# Fitting a minibinder to the side of a methyltransferase domain

How does a small protein grip a surface where hydrophobic side chains, acidic groups and exposed backbone lie side by side? Covering the nonpolar parts is favorable, but each polar group that loses its water needs a new partner. That is the problem posed by this site on a methyltransferase domain-containing protein from Lactobacillales.

Target sequence: MSYQTFAQVYDAIMDETLYDRWGQFVDKHLQNKKTNVLELACGTGALAVALSKRGYTVTGLDLSDNMLSLANERAMAEKIDLPLIQADMMELSEIGQYEAVTCFSDSLCYMPNEEAVLKVFQQVYNVLTESGTFLFDVHSTYQTDTVFPGYMFNDQSEEISFLWKSYAGEVPHSVEHDLTFFVYDEELDLYERYDETHNERTYSIEQYKDMLSKAGFSSIEVSADFGDAEVIEESPRWFFVCTK

Starting minibinder, 63 residues: MKLRNYLVTFLRENSKGKKYFIFINVEADEDSEDPYEKGLAKARERIPEKIAGKLTLYSIEEQ

Predicted complex (target, then binder):
């Protein structure tokens, strides 16, 4: 097998059962299956396709054309009509109006600072219709402050060896993920090494609520476990439901 | 009838100079249908016409 981009490798190691859980979370909060949904940071389109199969009218958005190329291939393979937009989620002016916006898989934690997160919230507010809903998840501060520092994970298949090490970052609630991949190349009969450094930052629930209120959202609900639990101290991920 | 799959890519520049690429898959009969026209119609269905405004064709690629 030949991987042409890092995005193909990343997609191959993702836990696919999570897409069903995100889909169930969306179903819990969007009752109308005809809902027009914009999925920010849609990546390789796995969740966008899953939501489309659930009956939602989905448009995917990502900054990376490599990700969107894979999202297109997935949509074609699944026979799903999935319009895709290459854009920065900090600049959503004039891209349409949507009844719901989703941003999952801690994509907001990749924003460099609080000002960038607020900018995304403001852009989302502006593309939502009246009474529109914003659904997103982020790492909890427990996850960034306690679980990730010193975290090590590896996984291996016949084609990919994956090493993940995480370290505390330099600012509050931040982490650095060092990812190493060895990907088998059948034509060369050797492994190619890829290295990625990812920086993530989260904020307290109160900081997120302050930013969402500044952006204009009138109702902000937070849960854990894909909407199935209340937040507790050791919840690894927080799920937000925000109404315009 | 020979149905082919095309990726139609549009470029749109908003009033602030930001560029958006929009990717639309269409299935079109090779002899009787124009993938550009089908792609444009589909883009306007999903992105409100007021916002979708002027979409400049960037490319058409048979899949």
């Amino acid at each position: 097998m030949s991987y042409q981009t890092f995005a193909q490798v990343y997609d191959a190691i993702m836990d696919e059962t999570l897409y069903d859980r995100w889909g169930q979370f969306v179903d819990k909060h969007l009752q109308n299956k005809k809902t027009n949904v914009l999925e920010l940071a849609c990546g390789t389109g796995a969740l966008a396709v899953a939501l489309s199969k659930r009956g939602y009218t989905v448009t995917g958005l990502d900054l990376s054309d490599n990700m969107l190329s894979l999202a297109n291939e997935r949509a074609m393979a699944e026979k799903i009509d999935l319009p895709l937009i290459q854009a920065d989620m900090m600049e959503l002016s004039e891209i349409g109006q949507y009844e719901a916006v989703t941003c999952f898989s801690d994509s907001l934690c990749y924003m460099p600072n609080e000002e960038a997160v607020l900018k995304v919230f403001q852009q989302v507010y502006n593309v939502l219709t009246e009474s529109g809903t914003f659904l997103f998840d982020v790492h909890s501060t427990y996850q960034t402050d306690t679980v990730f520092p010193g975290y090590m994970f590896n996984d291996q298949s016949e084609e990919i060896s994956f090493l993940w090490k995480s370290y505390a970052g330099e600012v509050p609630h931040s982490v650095e993920h060092d990812l190493t991949f060895f990907v088998y190349d059948e034509e060369l009969d050797l492994y190619e090494r890829y290295d990625e450094t990812h920086n993530e930052r989260t904020y307290s629930i109160e900081q997120y609520k302050d930013m969402l209120s500044k952006a204009g959202f009138s109702s902000i609900e937070v849960s854990a476990d894909f909407g199935d639990a209340e937040v507790i101290e050791e919840s690894p991920r927080w799920f937000f439901v925000c109404t315009k | 009838m020979k149905l082919r799959n095309y990726l139609v890519t549009f470029l749109r520049e908003n009033s602030k100079g930001k560029k958006y690429f929009i990717f639309i898959n269409v299935e079109a009969d090779e002899d009787s249908e124009d993938p550009y026209e089908k792609g444009l119609a589909k883009a306007r269905e999903r992105i409100p016409e007021k916002i979708a405004g002027k979409l400049t064709l960037y490319s058409i690629e048979e899949q």

All structures and effects on binding described here are computed predictions, and none has been measured. Each design edits the binder and is compared with the template, meaning the best design up to that point.

## 1. Asn25Glu

Asn25, on the binder's second strand, rests against the target's Met76. Is Asn25Glu predicted to be harmful or helpful?

Harmful, apparently, so the starting design remains the template. The variant cannot be placed reliably on the target, leaving its contacts unknown. One possibility is that a charged carboxylate is harder to accommodate beside methionine than a neutral amide.

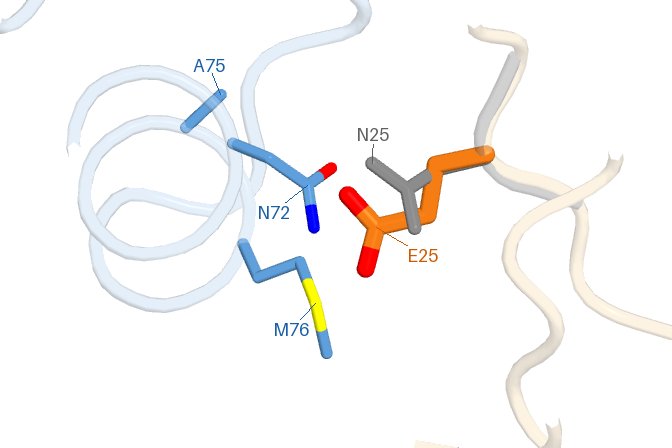
Asn25Glu laid onto the template's pose, with the old side chain in gray, the new one in orange, and target residues Asn72, Ala75 and Met76 in blue. Here and below, any dashes link polar atoms that lie close in one sampled model; the discussion ignores those that don't recur across predictions.

## 2. Ile51Phe

Ile51, in the binder's second helix, lies against the target loop formed by Glu94, Ile95 and Gly96. True or false: Ile51Phe would boost the binder's predicted affinity for the target.

False; modelled affinity goes down, and the edit is dropped. No dependable binding arrangement emerges. Both side chains are hydrophobic, so the trouble may be the size and flat shape of the ring.

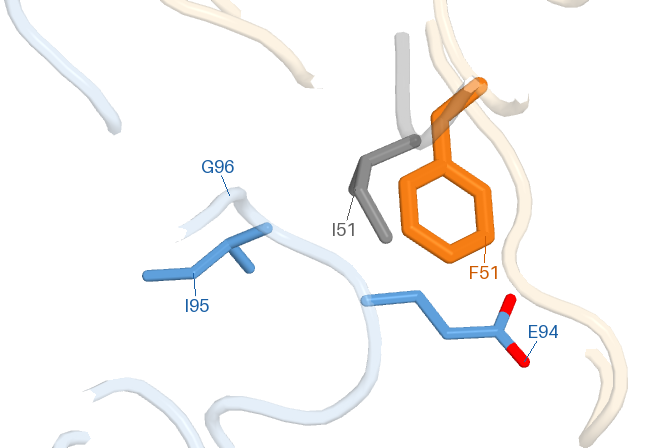
Ile51Phe beside target residues Glu94, Ile95 and Gly96.

## 3. Arg46Lys

From the binder's first helix, Arg46 touches the target's Thr57 and Pro83, hydrogen-bonds to its backbone at Val58 and Asp81, and forms a salt bridge with Asp81. Is predicted binding gained or reduced with Arg46Lys?

Reduced, and arginine stays. The variant's placement is too uncertain to show which contacts survive. Keeping the positive charge is evidently not enough to preserve this template's fit.

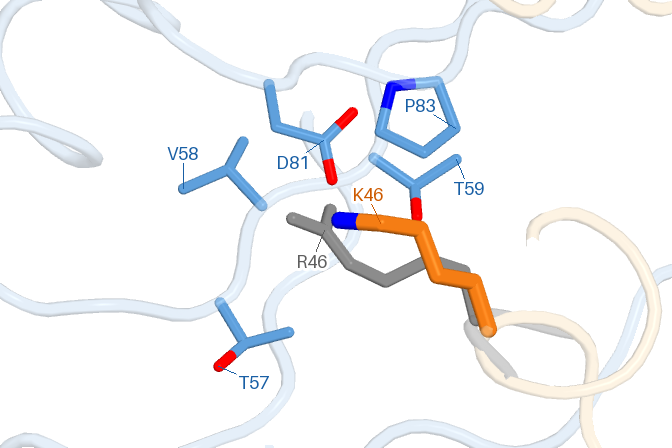
Arg46Lys laid onto the template's pose, near target residues Thr57, Val58, Thr59, Asp81 and Pro83.

## 4. Lys50Glu

Lys50 sits in the binder's second helix and has no consistent partner on the target. Is the charge reversal Lys50Glu harmful or helpful to computed binding?

Helpful, apparently, and by a wide margin, so this design becomes the template. Glu50 has no consistent partner either, while the binder's Pro48 and Ile51 lose their packing against target Gly96 and Glu94, respectively. The contacts do not explain the gain.

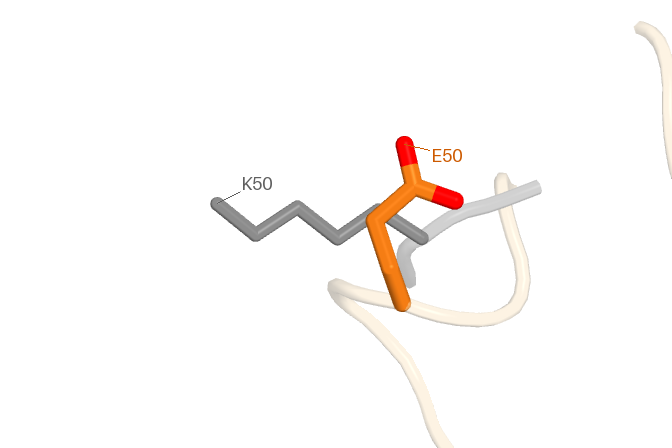
Lys50Glu, with no target residue near enough to be drawn.

## 5. Ser15Arg

The binder's loop residue Ser15 hydrogen-bonds to target Glu94 through both backbone and side chain. True or false: Ser15Arg would raise the expected affinity.

False; it falls sharply, and serine is kept. Arg15 retains the backbone bond, lies against Glu94 and forms a salt bridge with it, but the binder's Asn14 loses its bond to the backbone of target Ser93. A long side chain may disturb the loop at a cost the new charge pair cannot repay.

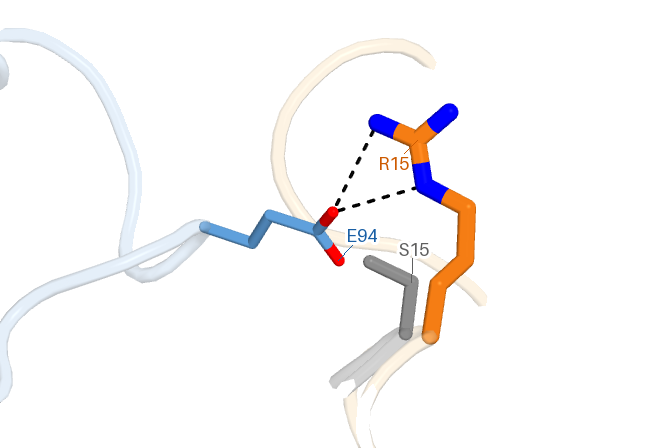
Ser15Arg next to the target's Glu94.

## 6. Asn5Val + Ile51Tyr

Asn5, on the binder's first strand, contacts target Met76, while the binder's Ile51 now only grazes target Glu94 and Gln97. Is modelled binding gained or reduced with Asn5Val + Ile51Tyr?

Reduced, so neither edit is kept. Val5 scarcely reaches Met76, and Tyr51 leans on Glu94. Target Glu91 gains a hydrogen bond from binder Asn14 and a salt bridge from binder Lys16, but binder Ile24 leaves target Pro83. Either edit, or both, could be responsible for the decline.

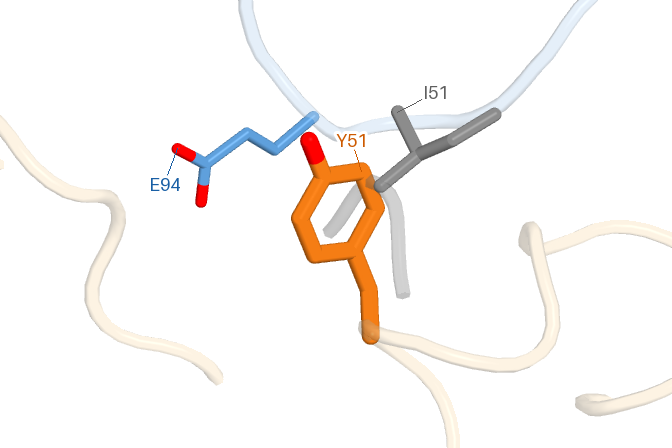
Ile51Tyr and target Glu94, with the old binder laid onto the new pose.

## 7. Lys18Val

Lys18, on the binder's second strand, lies against target Glu91. Does the prediction make Lys18Val harmful or helpful?

Helpful, apparently, and this design is the new template. Val18 still contacts Glu91, which now forms a salt bridge with the binder's Lys16. Valine's preference for strands may help, as may the removal of a second positive charge so near Lys16.

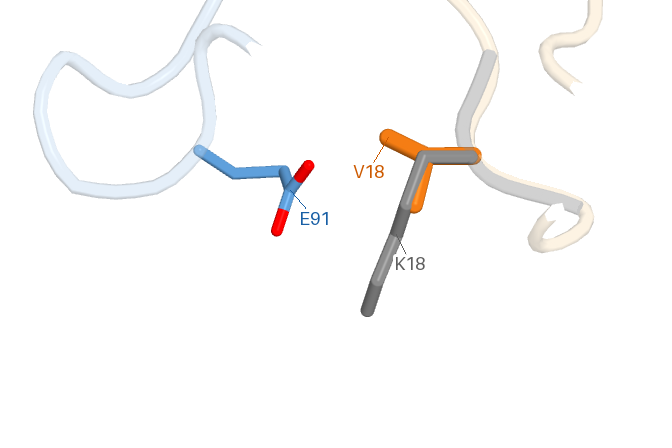
Lys18Val alongside target Glu91.

## 8. Leu7Val

Leu7, on the binder's first strand, just brushes target Asn72. True or false: Leu7Val would boost computed affinity.

False; it stays about level, and the template is unchanged. Val7 makes only glancing contact with target Asn72 and Met76, and the binder's Gln63 loses a hydrogen bond to Asn72. Position 7 seems too peripheral for this modest trimming to matter.

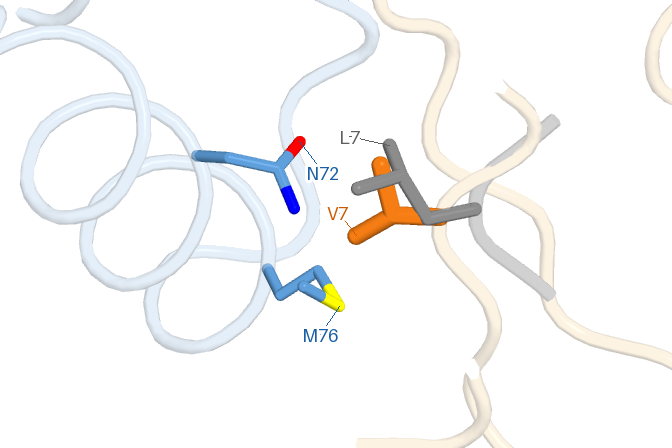
Leu7Val near target residues Asn72 and Met76.

## 9. Ser15Lys + Ala52Met

The binder's Ser15 hydrogen-bonds to target Glu94, and Ala52, in its second helix, lightly touches target Glu94 and Ile95. Is predicted binding gained or reduced with Ser15Lys + Ala52Met?

Reduced, and both edits are set aside. Neither new side chain holds a lasting contact with the target. Losing the bonds to Glu94 is a plausible cause, and arginine also fared poorly at position 15, but the methionine's share cannot be separated out.

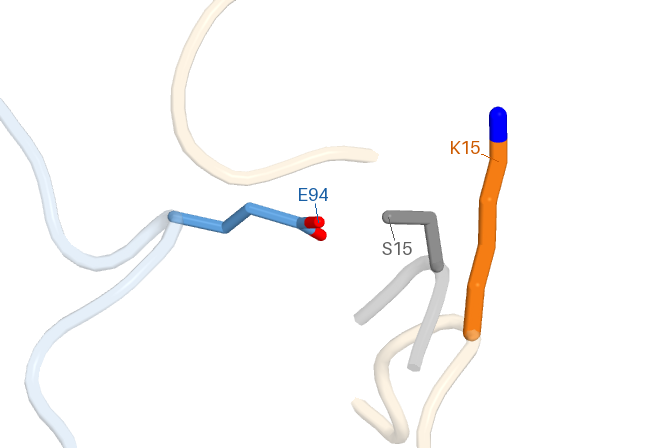
Ser15Lys with the target's Glu94.

## 10. Val18Ala + Ile47Leu

The binder's Val18 rests on target Glu91, and Ile47, in the loop between the binder's helices, rests on target Ile85. Is Val18Ala + Ile47Leu expected to be harmful or helpful?

Very helpful, apparently, and both edits enter the template. Ala18 hardly reaches Glu91, and Leu47 settles against target Thr59. The binder's Asn14, Tyr20 and Glu50 gain packing against target Ser93, Leu92 and Glu94, respectively, although its Lys16 loses the salt bridge to Glu91. This suggests a closer seating along the target loop, for which neither edit can be credited alone.

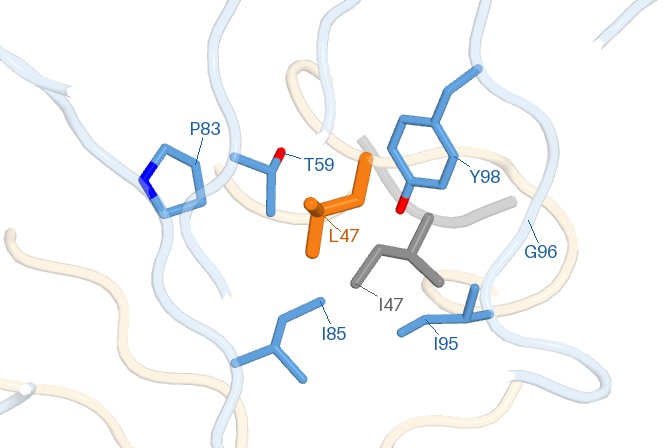
Ile47Leu among target residues Thr59, Pro83, Ile85, Ile95, Gly96 and Tyr98.

## 11. Pro48Ile

In this template, the binder's loop residue Pro48 sits against target Gly96 and Tyr98. True or false: Pro48Ile would strengthen modelled binding.

False; it weakens greatly, so proline stays. Ile48 merely skims target Gly96 and Gln97. Contacts are added at target Asp81 and Glu94, but the binder's Asn5, Asn14 and Tyr20 lose their packing against target Met76, Ser93 and Leu92. Proline's ring restricts the backbone and probably holds the loop in a shape that suits the wider interface.

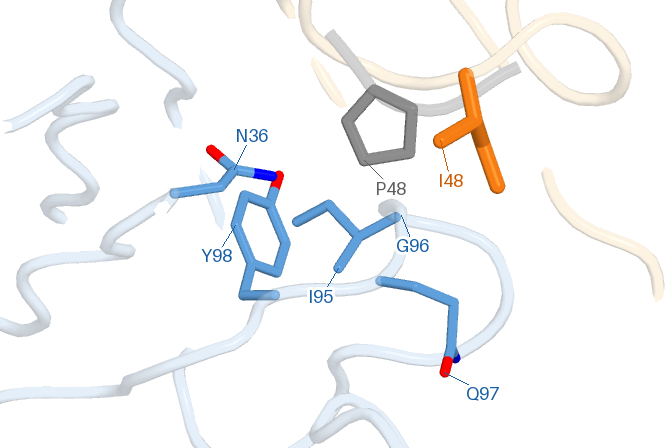
Pro48Ile with target residues Asn36, Ile95, Gly96, Gln97 and Tyr98.

## 12. Phe21Pro

Phe21, on the binder's second strand, lies against target Gln86, and their backbones share a hydrogen bond. Is computed binding gained or reduced with Phe21Pro?

Greatly reduced, and the edit is discarded. Pro21 keeps both kinds of contact, and the binder's Arg12 and Lys42 even add others. However, binder Asn14 loses its bond to target Glu91 and its packing against Ser93, and binder Tyr20 leaves target Leu92. Proline fits strands poorly, so it may distort this one and shift its neighbors.

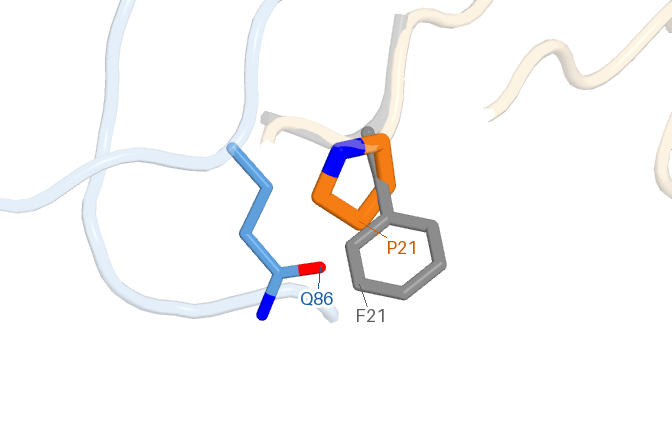
Phe21Pro beside target Gln86.

## 13. Lys42His

Lys42, in the binder's first helix, forms a salt bridge with target Asp81. Is Lys42His harmful or helpful to predicted binding?

Neither, apparently, and the template keeps lysine. His42 touches Asp81 and hydrogen-bonds to it, while the binder's Arg46 takes up a salt bridge with the same residue. The acid remains well partnered, which may explain the even trade.

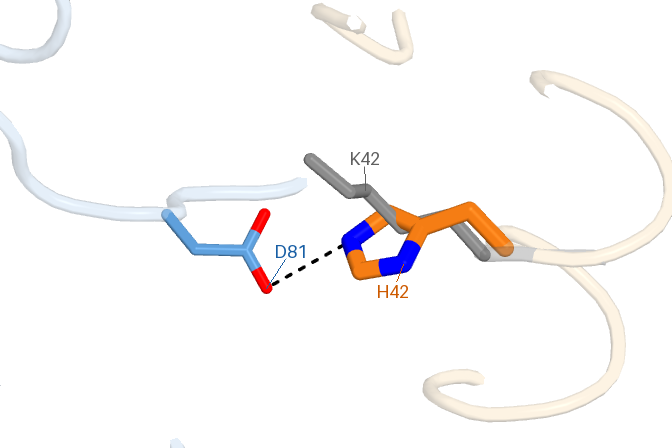
Lys42His and the target's Asp81.

## 14. Arg46Leu

The binder's Arg46 now hydrogen-bonds to the target backbone at Val58 and Asp81 and lies against target Pro83. True or false: Arg46Leu would boost the expected affinity.

False; it stays roughly level, and the template stands. Leu46 keeps the Pro83 contact without the hydrogen bonds, and binder Lys42 gains packing against Asp81. Those bonds therefore seem dispensable here, perhaps because nonpolar contact compensates. Lysine fared worse at this position, but in a different template, so the two edits are not directly comparable.

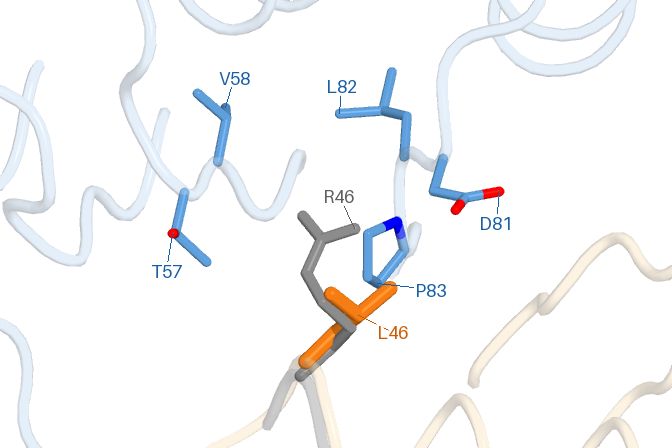
Arg46Leu near target residues Thr57, Val58, Asp81, Leu82 and Pro83.

## 15. Ile51Asp

The binder's Ile51 makes a hydrophobic contact with target Ile95. Is modelled binding gained or reduced with Ile51Asp?

Reduced, and steeply, so isoleucine remains. Asp51 brings its negative charge close to that of target Glu94. The binder's Tyr20 trades its bonds to the target backbone at Glu91 and Ser93 for bonding at Glu94, and loses touch with Leu92. Charge repulsion and lost hydrophobic contact probably both contribute.

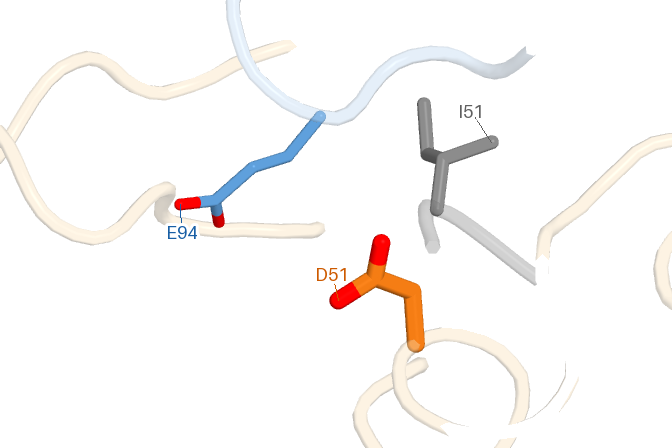
Ile51Asp and target Glu94, with the old binder laid onto the new pose.

## 16. Leu47Arg

Leu47, in the loop joining the binder's helices, contacts target Thr59. Is Leu47Arg computed to be harmful or helpful?

Very harmful, apparently, and leucine is retained. Arg47 moves to target Ile95, touching it and bonding to its backbone. Among other shifts, binder Tyr20 loses target Ile85, and binder Arg46 loses its bond to the backbone of target Asp81. A long, charged side chain seems ill suited to this largely nonpolar patch.

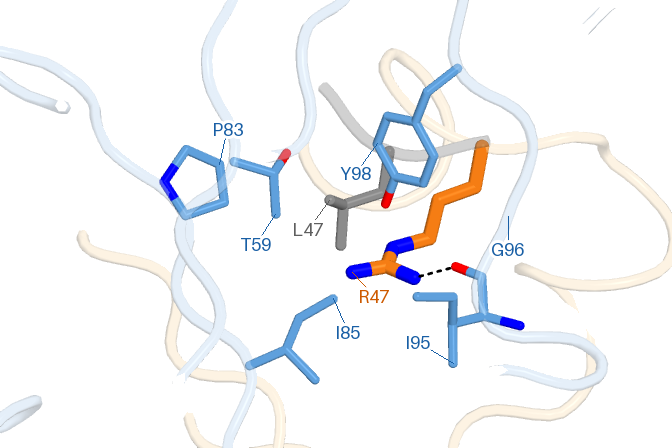
Leu47Arg among target residues Thr59, Pro83, Ile85, Ile95, Gly96 and Tyr98.

## 17. Ser15Asn

The binder's Ser15 still holds target Glu94 through backbone and side-chain hydrogen bonds. True or false: Ser15Asn would increase predicted affinity.

False; it is essentially unchanged, and serine stays. Asn15 preserves both types of bond and also rests against Glu94, while binder Tyr20 adds a bond to the backbone of target Leu92. Given the arginine and lysine results, this loop appears to prefer a short, neutral, polar side chain.

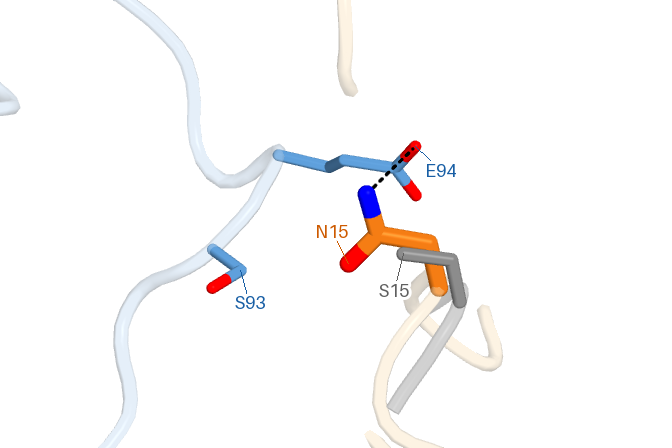
Ser15Asn next to target residues Ser93 and Glu94.

## 18. Arg12Phe

Arg12, on the binder's first strand, forms a salt bridge with target Glu94. Is expected binding gained or reduced with Arg12Phe?

Much reduced, so arginine is kept. Phe12 touches Glu94 but cannot balance its charge, and the binder's Asn14, Tyr20 and Leu47 lose their packing against target Ser93, Leu92 and Thr59. The salt bridge may help align the surrounding interface.

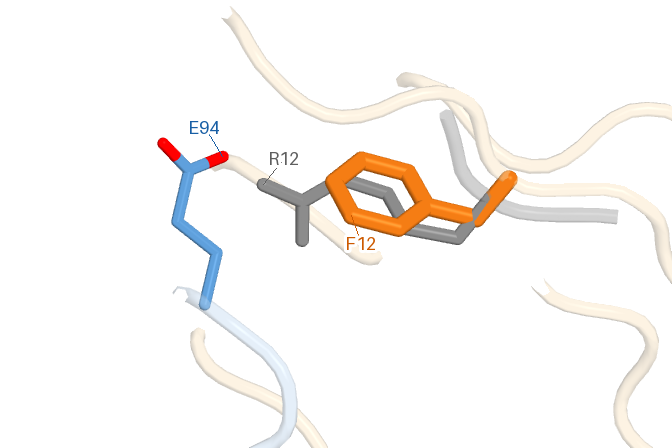
Arg12Phe beside the target's Glu94.

## What this target wants from a binder

The best design overall is design 10. It differs from the start by Lys18Ala + Ile47Leu + Lys50Glu and is predicted to bind far better, with a confidently modelled interface.

Final sequence: MKLRNYLVTFLRENSKGAKYFIFINVEADEDSEDPYEKGLAKARERLPEEIAGKLTLYSIEEQ

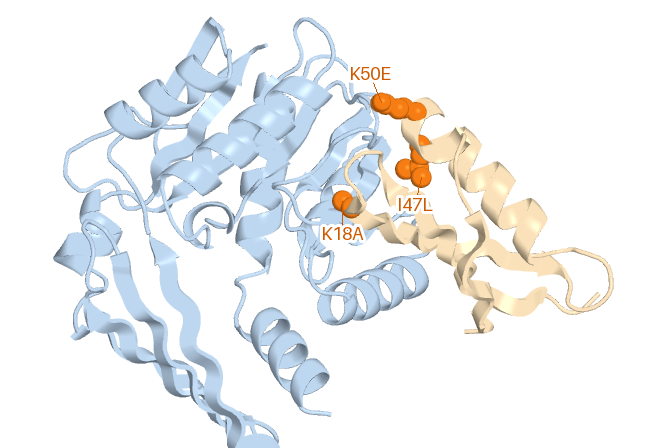
The whole final complex, with the target in pale blue, the binder in pale orange and the side chains that differ from the start as orange spheres.

The predictions favor an undistorted binder strand paired with the target's. The binder's Phe21 and Phe23 bond backbone to backbone with target Gln86 and Leu84, and Phe23 also covers target Leu68. Beside them, binder Tyr20 does both nonpolar and polar work, lying against target Ile85, Ala87, Leu92 and Ile95 while bonding to the backbone at Glu91 and Ser93.

Around target Glu94, they favor a binder with a positive Arg12, a hydrogen-bonding Asn14, and serine or asparagine at position 15. Nonpolar Leu47, Pro48 and Ile51 suit the patch formed by target Thr59, Ile95, Gly96 and Tyr98, and the binder's neutral Asn25 suits target Asn72 and Met76. A small residue at binder position 18 and glutamate at 50 are also favored, although alanine was never tested alone and the glutamate's benefit is unexplained. Binder positions 7, 42 and 46 tolerate valine, histidine and leucine, respectively.

In the binder, the predictions argue against proline at 21, replacing the proline at 48, an acid at 25 or 51, an aromatic ring at 12 or 51, and long positive side chains at 15 or 47. They favor preserving the fit along the target's Glu91 to Gly96 loop over adding an isolated salt bridge or hydrogen bond.